Nanobody variants against a RelE/ParE family toxin

The target was a bacterial RelE/ParE family toxin from a type II toxin-antitoxin system. The site comprised its N-terminal strand, the neighbouring helical surfaces and adjoining loop residues.

Target sequence: MKVTLHPAAEQDVHEAAAFYEREGSPIVAARFVAEFKRLAALLLEHPDIGSPRSNGQRGFAMSVFPYTVVYRVIADEVRILVVKHDSKRPGFGGRRA

Starting nanobody: QVQLVESGGGLVQPGGSLRLSCAASGFTFSDYAMTWVRQAPGKGPEWIAVIFDDGSRNRTDSTKGRFTISRDNAKNTLYLQMTSLKPEDTALYYCAKLQFEGFTVSIDYRGPGTQVTVSS

Structure prediction before any mutation:
Amino acid sequence: MKVTLHPAAEQDVHEAAAFYEREGSPIVAARFVAEFKRLAALLLEHPDIGSPRSNGQRGFAMSVFPYTVVYRVIADEVRILVVKHDSKRPGFGGRRA
Amino acid sequence: QVQLVESGGGLVQPGGSLRLSCAASGFTFSDYAMTWVRQAPGKGPEWIAVIFDDGSRNRTDSTKGRFTISRDNAKNTLYLQMTSLKPEDTALYYCAKLQFEGFTVSIDYRGPGTQVTVSS
């Protein structure tokens, strides 16, 4: 089992970290990245923890930051497709595979 | 070479306790997140817990507070304290070294495991 990111989701994480660096500090940005890595390990532990969504995807909210991670479980892989701020529309990034 | 060697398994009655140990060598133990995984007969692998290099843990409680992961970086040892054991906890328990490449996380190496059998 492994947890991987779609390239667009990787960009989502970088954009979120850049946002927190601008609007907060480098410390807040580093915390966001650390909390995201904790979530990735959590999905490795519990691939089915997220709420089911359409098209075989699952969503799971981060505990410390107002972001939701959308992912899919494929055999022995959890693939993170979207990392979005909770203010974005529910379908944001829905065509990613 | 990376080596992970588990110990502390055995036969225990329901309600009992065990402490599993995982001795690590061949890498800088304090730099890596570690995990315990169990494999029961006829089931897929079940992740128990992850502990990060700084000692922090994810707080998801699939064992309802019965199992606690910990580490001693000075002794290169990972632990799993198991209490209130139930027959459904019967499995092969193994430790594993995690690898992060950017945000990707996977098992880099795992030990052979130690058997835990909970039977009345």

All structures were computed, and every verdict on binding came from a prediction rather than a measurement. Residues are numbered sequentially along each chain, not by an antibody scheme. Each trial was built on and compared with the reference, the best design up to that point.

1. F103V/S106D shrank an aromatic residue and added an acid in the binder's CDR3. The starting design had no reliable placement on the target, so neither original residue had assignable contacts. Carrying the pair, the binder was predicted to bind less well than the reference. It remained unplaced, leaving no contacts to explain the decline.

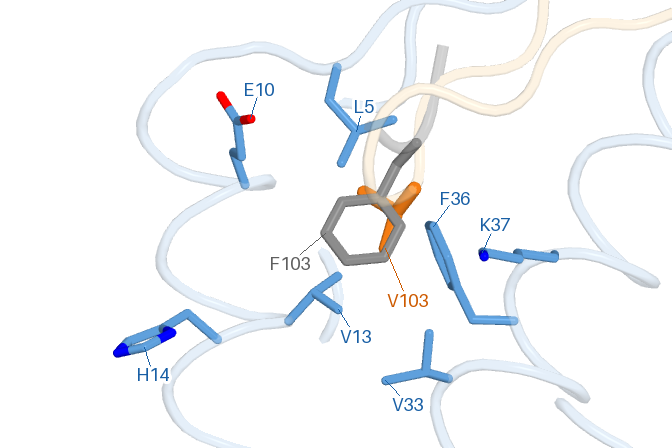
F103V, with the old side chain in gray, the new one in orange and target residues including Leu5, Val13 and Phe36 in blue. Throughout, dashed lines are the polar contacts of just the one model drawn; the text follows the consensus of the predictions, so the two can differ.

2. R57H/L98F/F103G replaced an arginine in CDR2, enlarged one CDR3 side chain and removed another, again with no known contacts to start from. So altered, the binder was expected to engage the target less readily. No dependable pose emerged, and the three effects could not be separated.

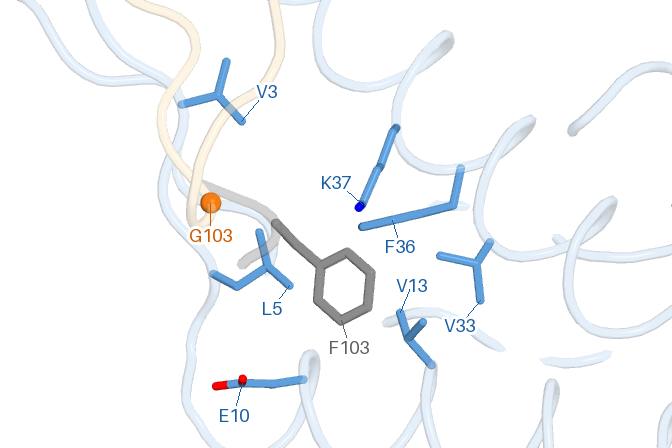
F103G beside target Leu5, Val13, Phe36 and Lys37.

3. T104S removed a methyl group from a CDR3 threonine whose contacts were likewise unknown. The prediction was an improvement, and this variant became the reference. The binder now adopted a credible pose, with Ser104 grazing target Val3, Thr4 and Leu5. A smaller, unbranched side chain may have let the loop settle along that strand.

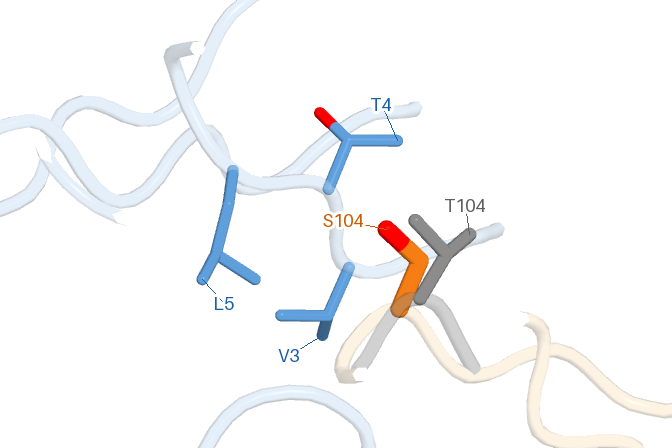
T104S beside target Val3, Thr4 and Leu5.

4. F52N put a small amide in place of a CDR2 ring that lay against target Lys37, Arg38 and Ala41. The effect on predicted affinity was detrimental. The pose became uncertain, probably because asparagine could not cover the alanine and the aliphatic stems of the two basic residues.

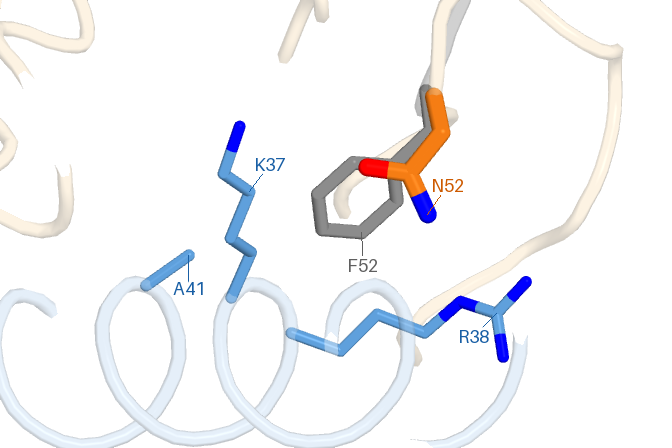
F52N beside target Lys37, Arg38 and Ala41.

5. V50A/S106Y changed CDR2 Val50, which contacted target Ala41 and Glu45, and CDR3 Ser106, which rested on target Lys2. With both mutations, modelled binding was greatly improved, giving a new reference. Ala50 only brushed Glu45, while Tyr106 kept the lysine contact. A broader surface against that lysine or less crowding at the helix could each have contributed.

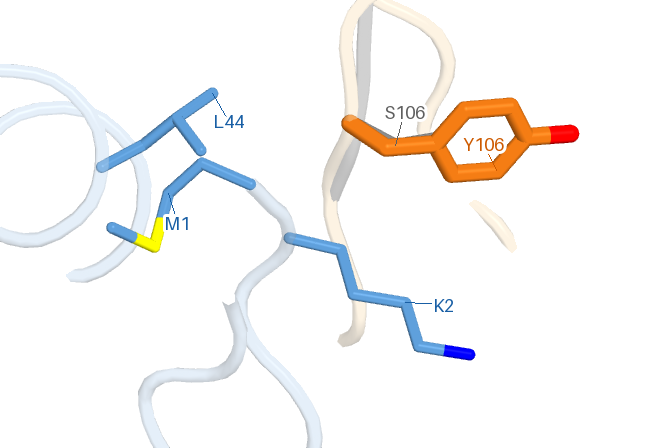
S106Y beside target Met1, Lys2 and Leu44.

6. F100D introduced a carboxylate where a CDR3 phenylalanine leaned on target Lys37. The binder was now predicted to bind far less readily, and it could no longer be placed reliably. Despite the lysine's positive charge, a ring along its hydrocarbon stem apparently served better than a short acid.

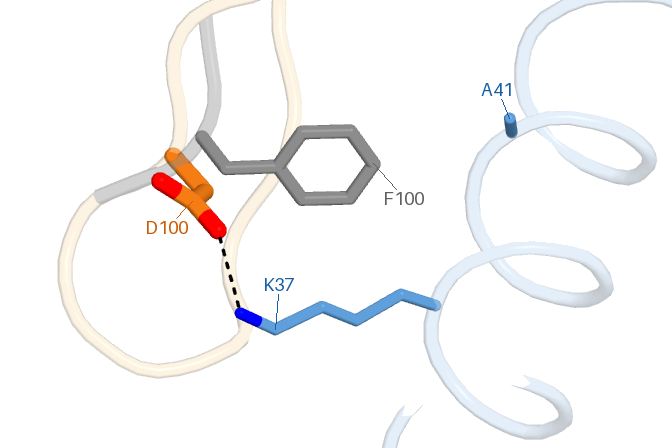
F100D beside target Lys37 and Ala41.

7. S56Y/F100Y/S104N altered CDR2 Ser56, hydrogen-bonded to target Arg38, along with binder Phe100 on target Lys37 and binder Ser104 at the target strand. Together they gave a computed improvement and were carried forward. Tyr56 lay against Arg38, and Tyr100 kept its Lys37 packing while adding a hydrogen bond to that residue's backbone. Asn104 contacted target Thr4 and hydrogen-bonded to the Leu5 backbone. These additions plausibly outweighed a lost contact between binder Val105 and target Leu44, though no single mutation could be credited.

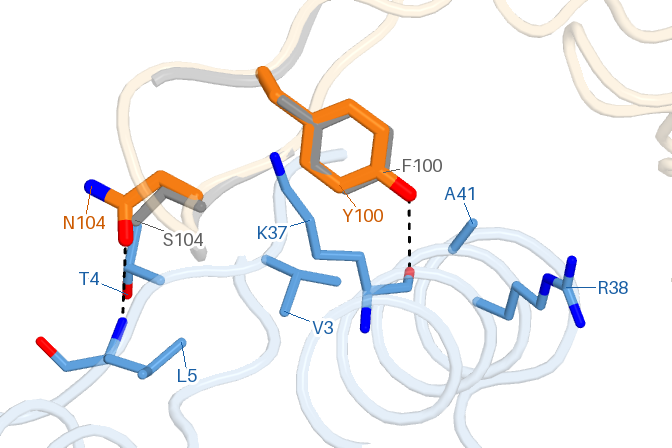
F100Y/S104N with target Thr4, Leu5, Lys37 and Arg38.

8. D54T/L98M/F103A changed CDR2 Asp54, salt-bridged to target Arg38, and binder Leu98, which skimmed target Ala41 and Leu44. It also truncated binder Phe103, which nestled among target Leu5, Glu10, Val13, His14, Phe36 and Lys37. The expected effect on affinity was severely detrimental, and no reliable pose remained. Losing either the charge pair or the ring's extensive packing could have been responsible.

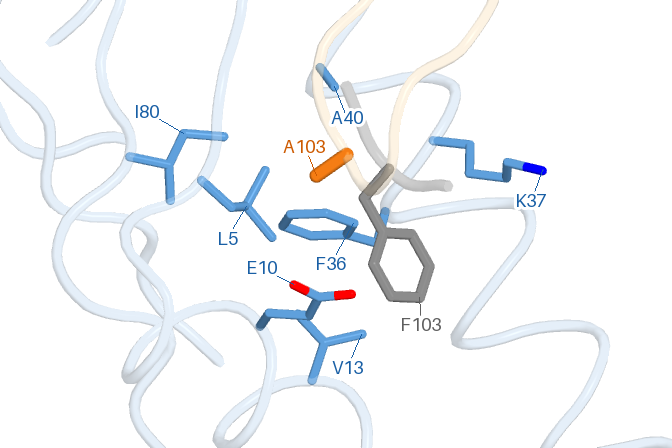
F103A laid onto the reference pose, with target Leu5, Val13, Phe36 and Ile80.

9. F52I/L98F/G102Y removed the binder ring lying on target Arg38 and Ala41 and added rings at two marginal contacts, Leu98 near target Ala41 and Leu44, and Gly102 near target Lys37. Carrying these, the binder was strongly impaired in predicted binding. Its placement became uncertain, perhaps through poorer CDR2 packing or a crowded, less flexible CDR3.

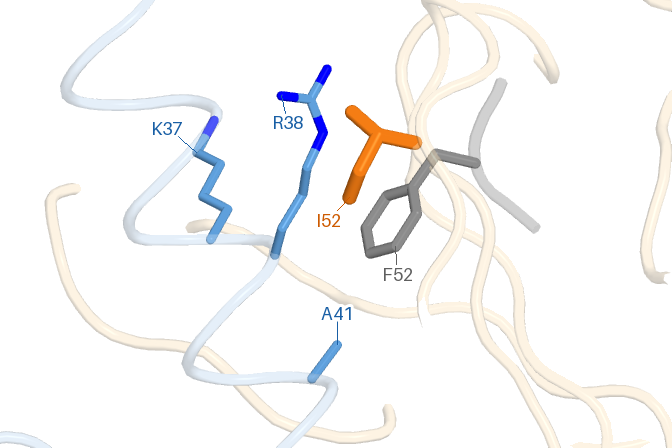
F52I beside target Lys37, Arg38 and Ala41.

10. F103H/I107V changed binder Phe103, lodged between the target's strand and helices, and binder Ile107, which scarcely reached target Leu44. This variant was expected to bind much less readily, and it had no convincing pose. Histidine was probably too polar for the largely hydrophobic patch, although the shortened isoleucine may have contributed.

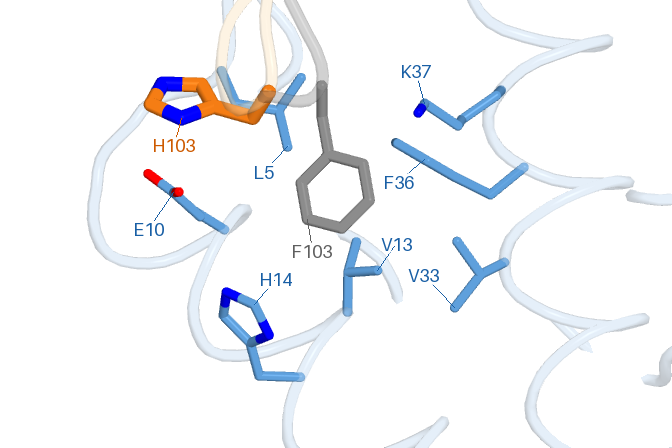
F103H laid onto the reference pose, with target Leu5, Val13, His14 and Phe36.

11. N58E/N104L replaced two binder asparagines that hydrogen-bonded to the target backbone, Asn58 in CDR2 at Arg38 and Asn104 at Leu5. The prediction was a major setback, with the pose unresolved. Neither new side chain could donate a hydrogen bond, and the added charge or branched bulk may also have fitted poorly.

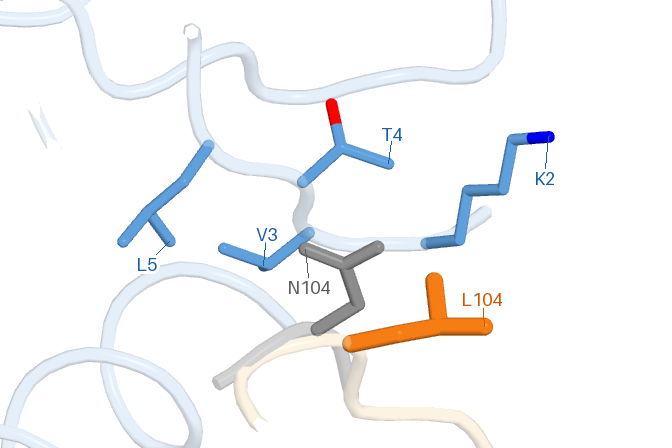
N104L beside target Lys2, Val3, Thr4 and Leu5.

12. F52E/Y100Q removed two binder rings from the target helix, one against Arg38 and Ala41, the other against Lys37. Computed affinity suffered heavily, and no trustworthy pose survived. Flexible polar side chains seemed poor substitutes for aromatic surfaces, even with an acid offered to this basic stretch.

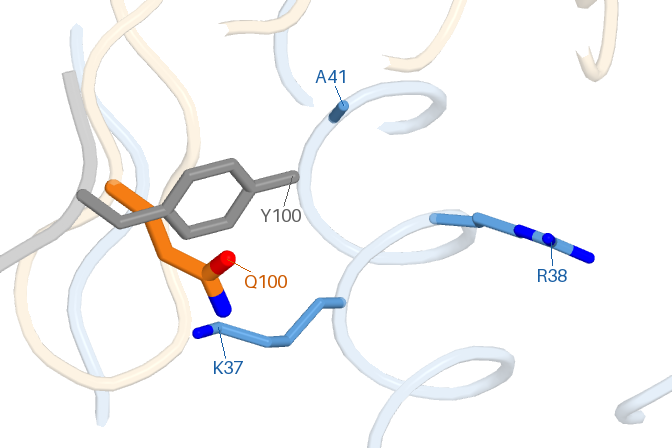
Y100Q laid onto the reference pose, with target Lys37, Arg38 and Ala41.

13. Y56F/N104G removed the hydroxyl from the binder ring on target Arg38, and the side chain that met target Thr4 and Leu5. With this pair, predicted binding was essentially unchanged, and the reference stayed. Phe56 still covered Arg38, while Gly104 lightly touched target Val3 and Leu5. Binder Val105 regained target Leu44 as binder Phe103 lost target Lys37. The hydroxyl and the asparagine's hydrogen bond thus seemed dispensable, unless gains masked losses.

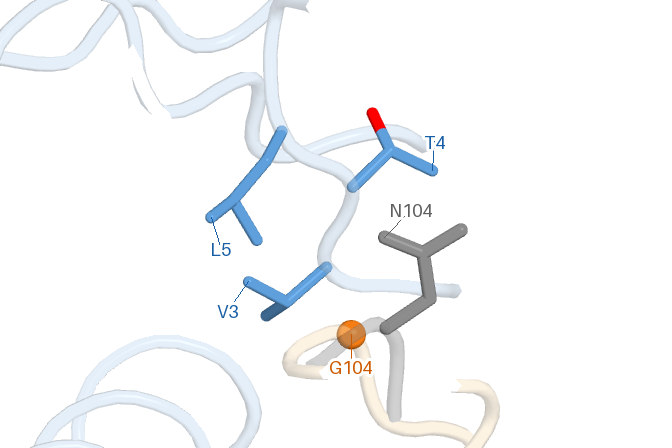
N104G beside target Val3, Thr4 and Leu5.

14. Y56N/N58Q/F103R altered two binder contacts with target Arg38 and put a charge in place of the ring against target Leu5, Val13 and Phe36. The binder was now predicted to engage far less readily and lacked a dependable pose. Burying arginine would probably have been costly, but the CDR2 mutations could also have hurt.

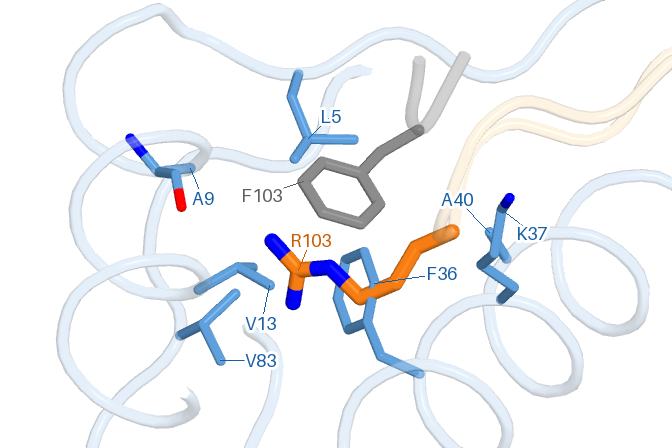
F103R laid onto the reference pose, with target Leu5, Val13, Phe36 and Val83.

15. F52W/Y106S enlarged the binder ring on target Arg38 and Ala41 and returned the tyrosine on target Lys2 to serine. This amounted to a large predicted setback. Both new residues kept those partners, but binder Asn58 lost its hydrogen bond to the Arg38 backbone. Tryptophan may have displaced CDR2, or serine may have covered the lysine too sparsely.

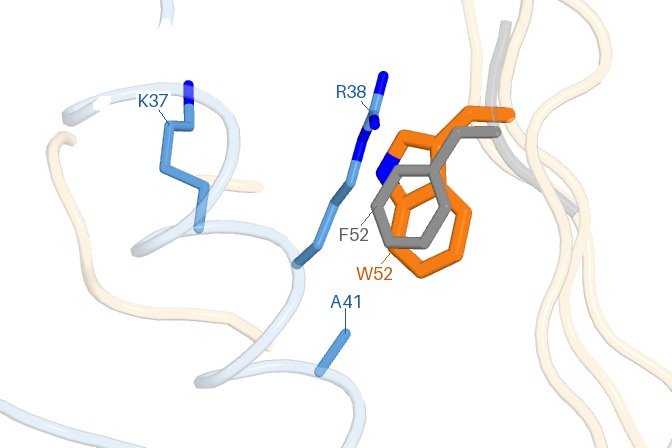
F52W beside target Lys37, Arg38 and Ala41.

16. V105I added one carbon to a CDR3 valine that paired backbone to backbone with target Val3 and sat against Val3 and Ala40. The effect on modelled affinity was strongly detrimental. Ile105 retained those interactions and also reached target Ala41, so the contacts did not explain the decline. The space may simply have been too tight.

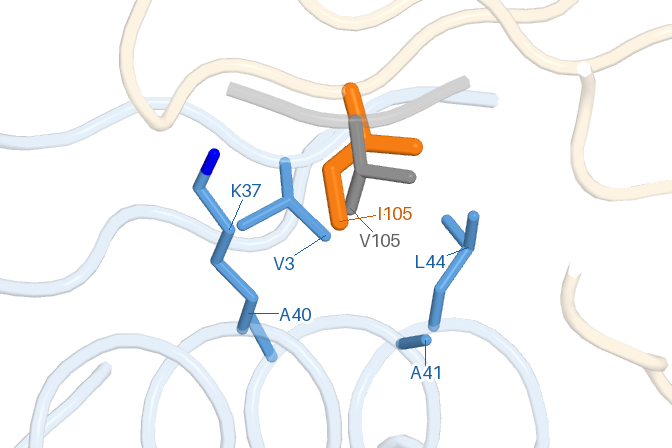
V105I beside target Val3, Ala40, Ala41 and Leu44.

The best design came from trial 7 and carried V50A/S56Y/F100Y/T104N/S106Y. It had a confidently modelled interface and was predicted to bind far better than the start.

Final sequence: QVQLVESGGGLVQPGGSLRLSCAASGFTFSDYAMTWVRQAPGKGPEWIAAIFDDGYRNRTDSTKGRFTISRDNAKNTLYLQMTSLKPEDTALYYCAKLQYEGFNVYIDYRGPGTQVTVSS

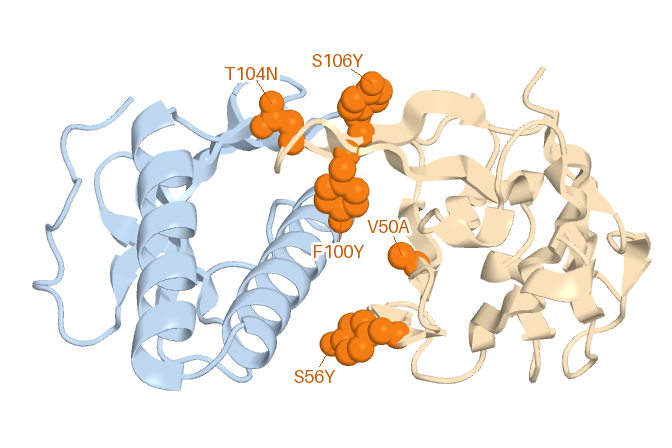
The final complex, with the target in pale blue, the binder in pale orange and side chains differing from the start as orange spheres.

In the binder's CDR3, the predictions favored Phe103 in the hydrophobic patch around target Leu5, Val13 and Phe36, a small or unbranched-at-the-base, compact residue at 104 (serine, asparagine or glycine), and valine at 105 paired with the target strand. The best design also laid Tyr100 and Tyr106 against target Lys37 and Lys2. In CDR2, it combined a small Ala50 with Phe52, Asp54, Asn58 and a ring at 56, the last four gathered around target Arg38. Framework Trp47 and Thr60 met target Glu45 and His46 but were never varied.

The predictions argued against trading the binder's rings at 52 and 100 for small polar or acidic side chains, and against enlarging Val105. Every variant lacking Phe103 also fared worse, though always alongside other mutations. Overall, they favored aromatic cover for the target's basic side chains and a close, uncrowded fit along its strand.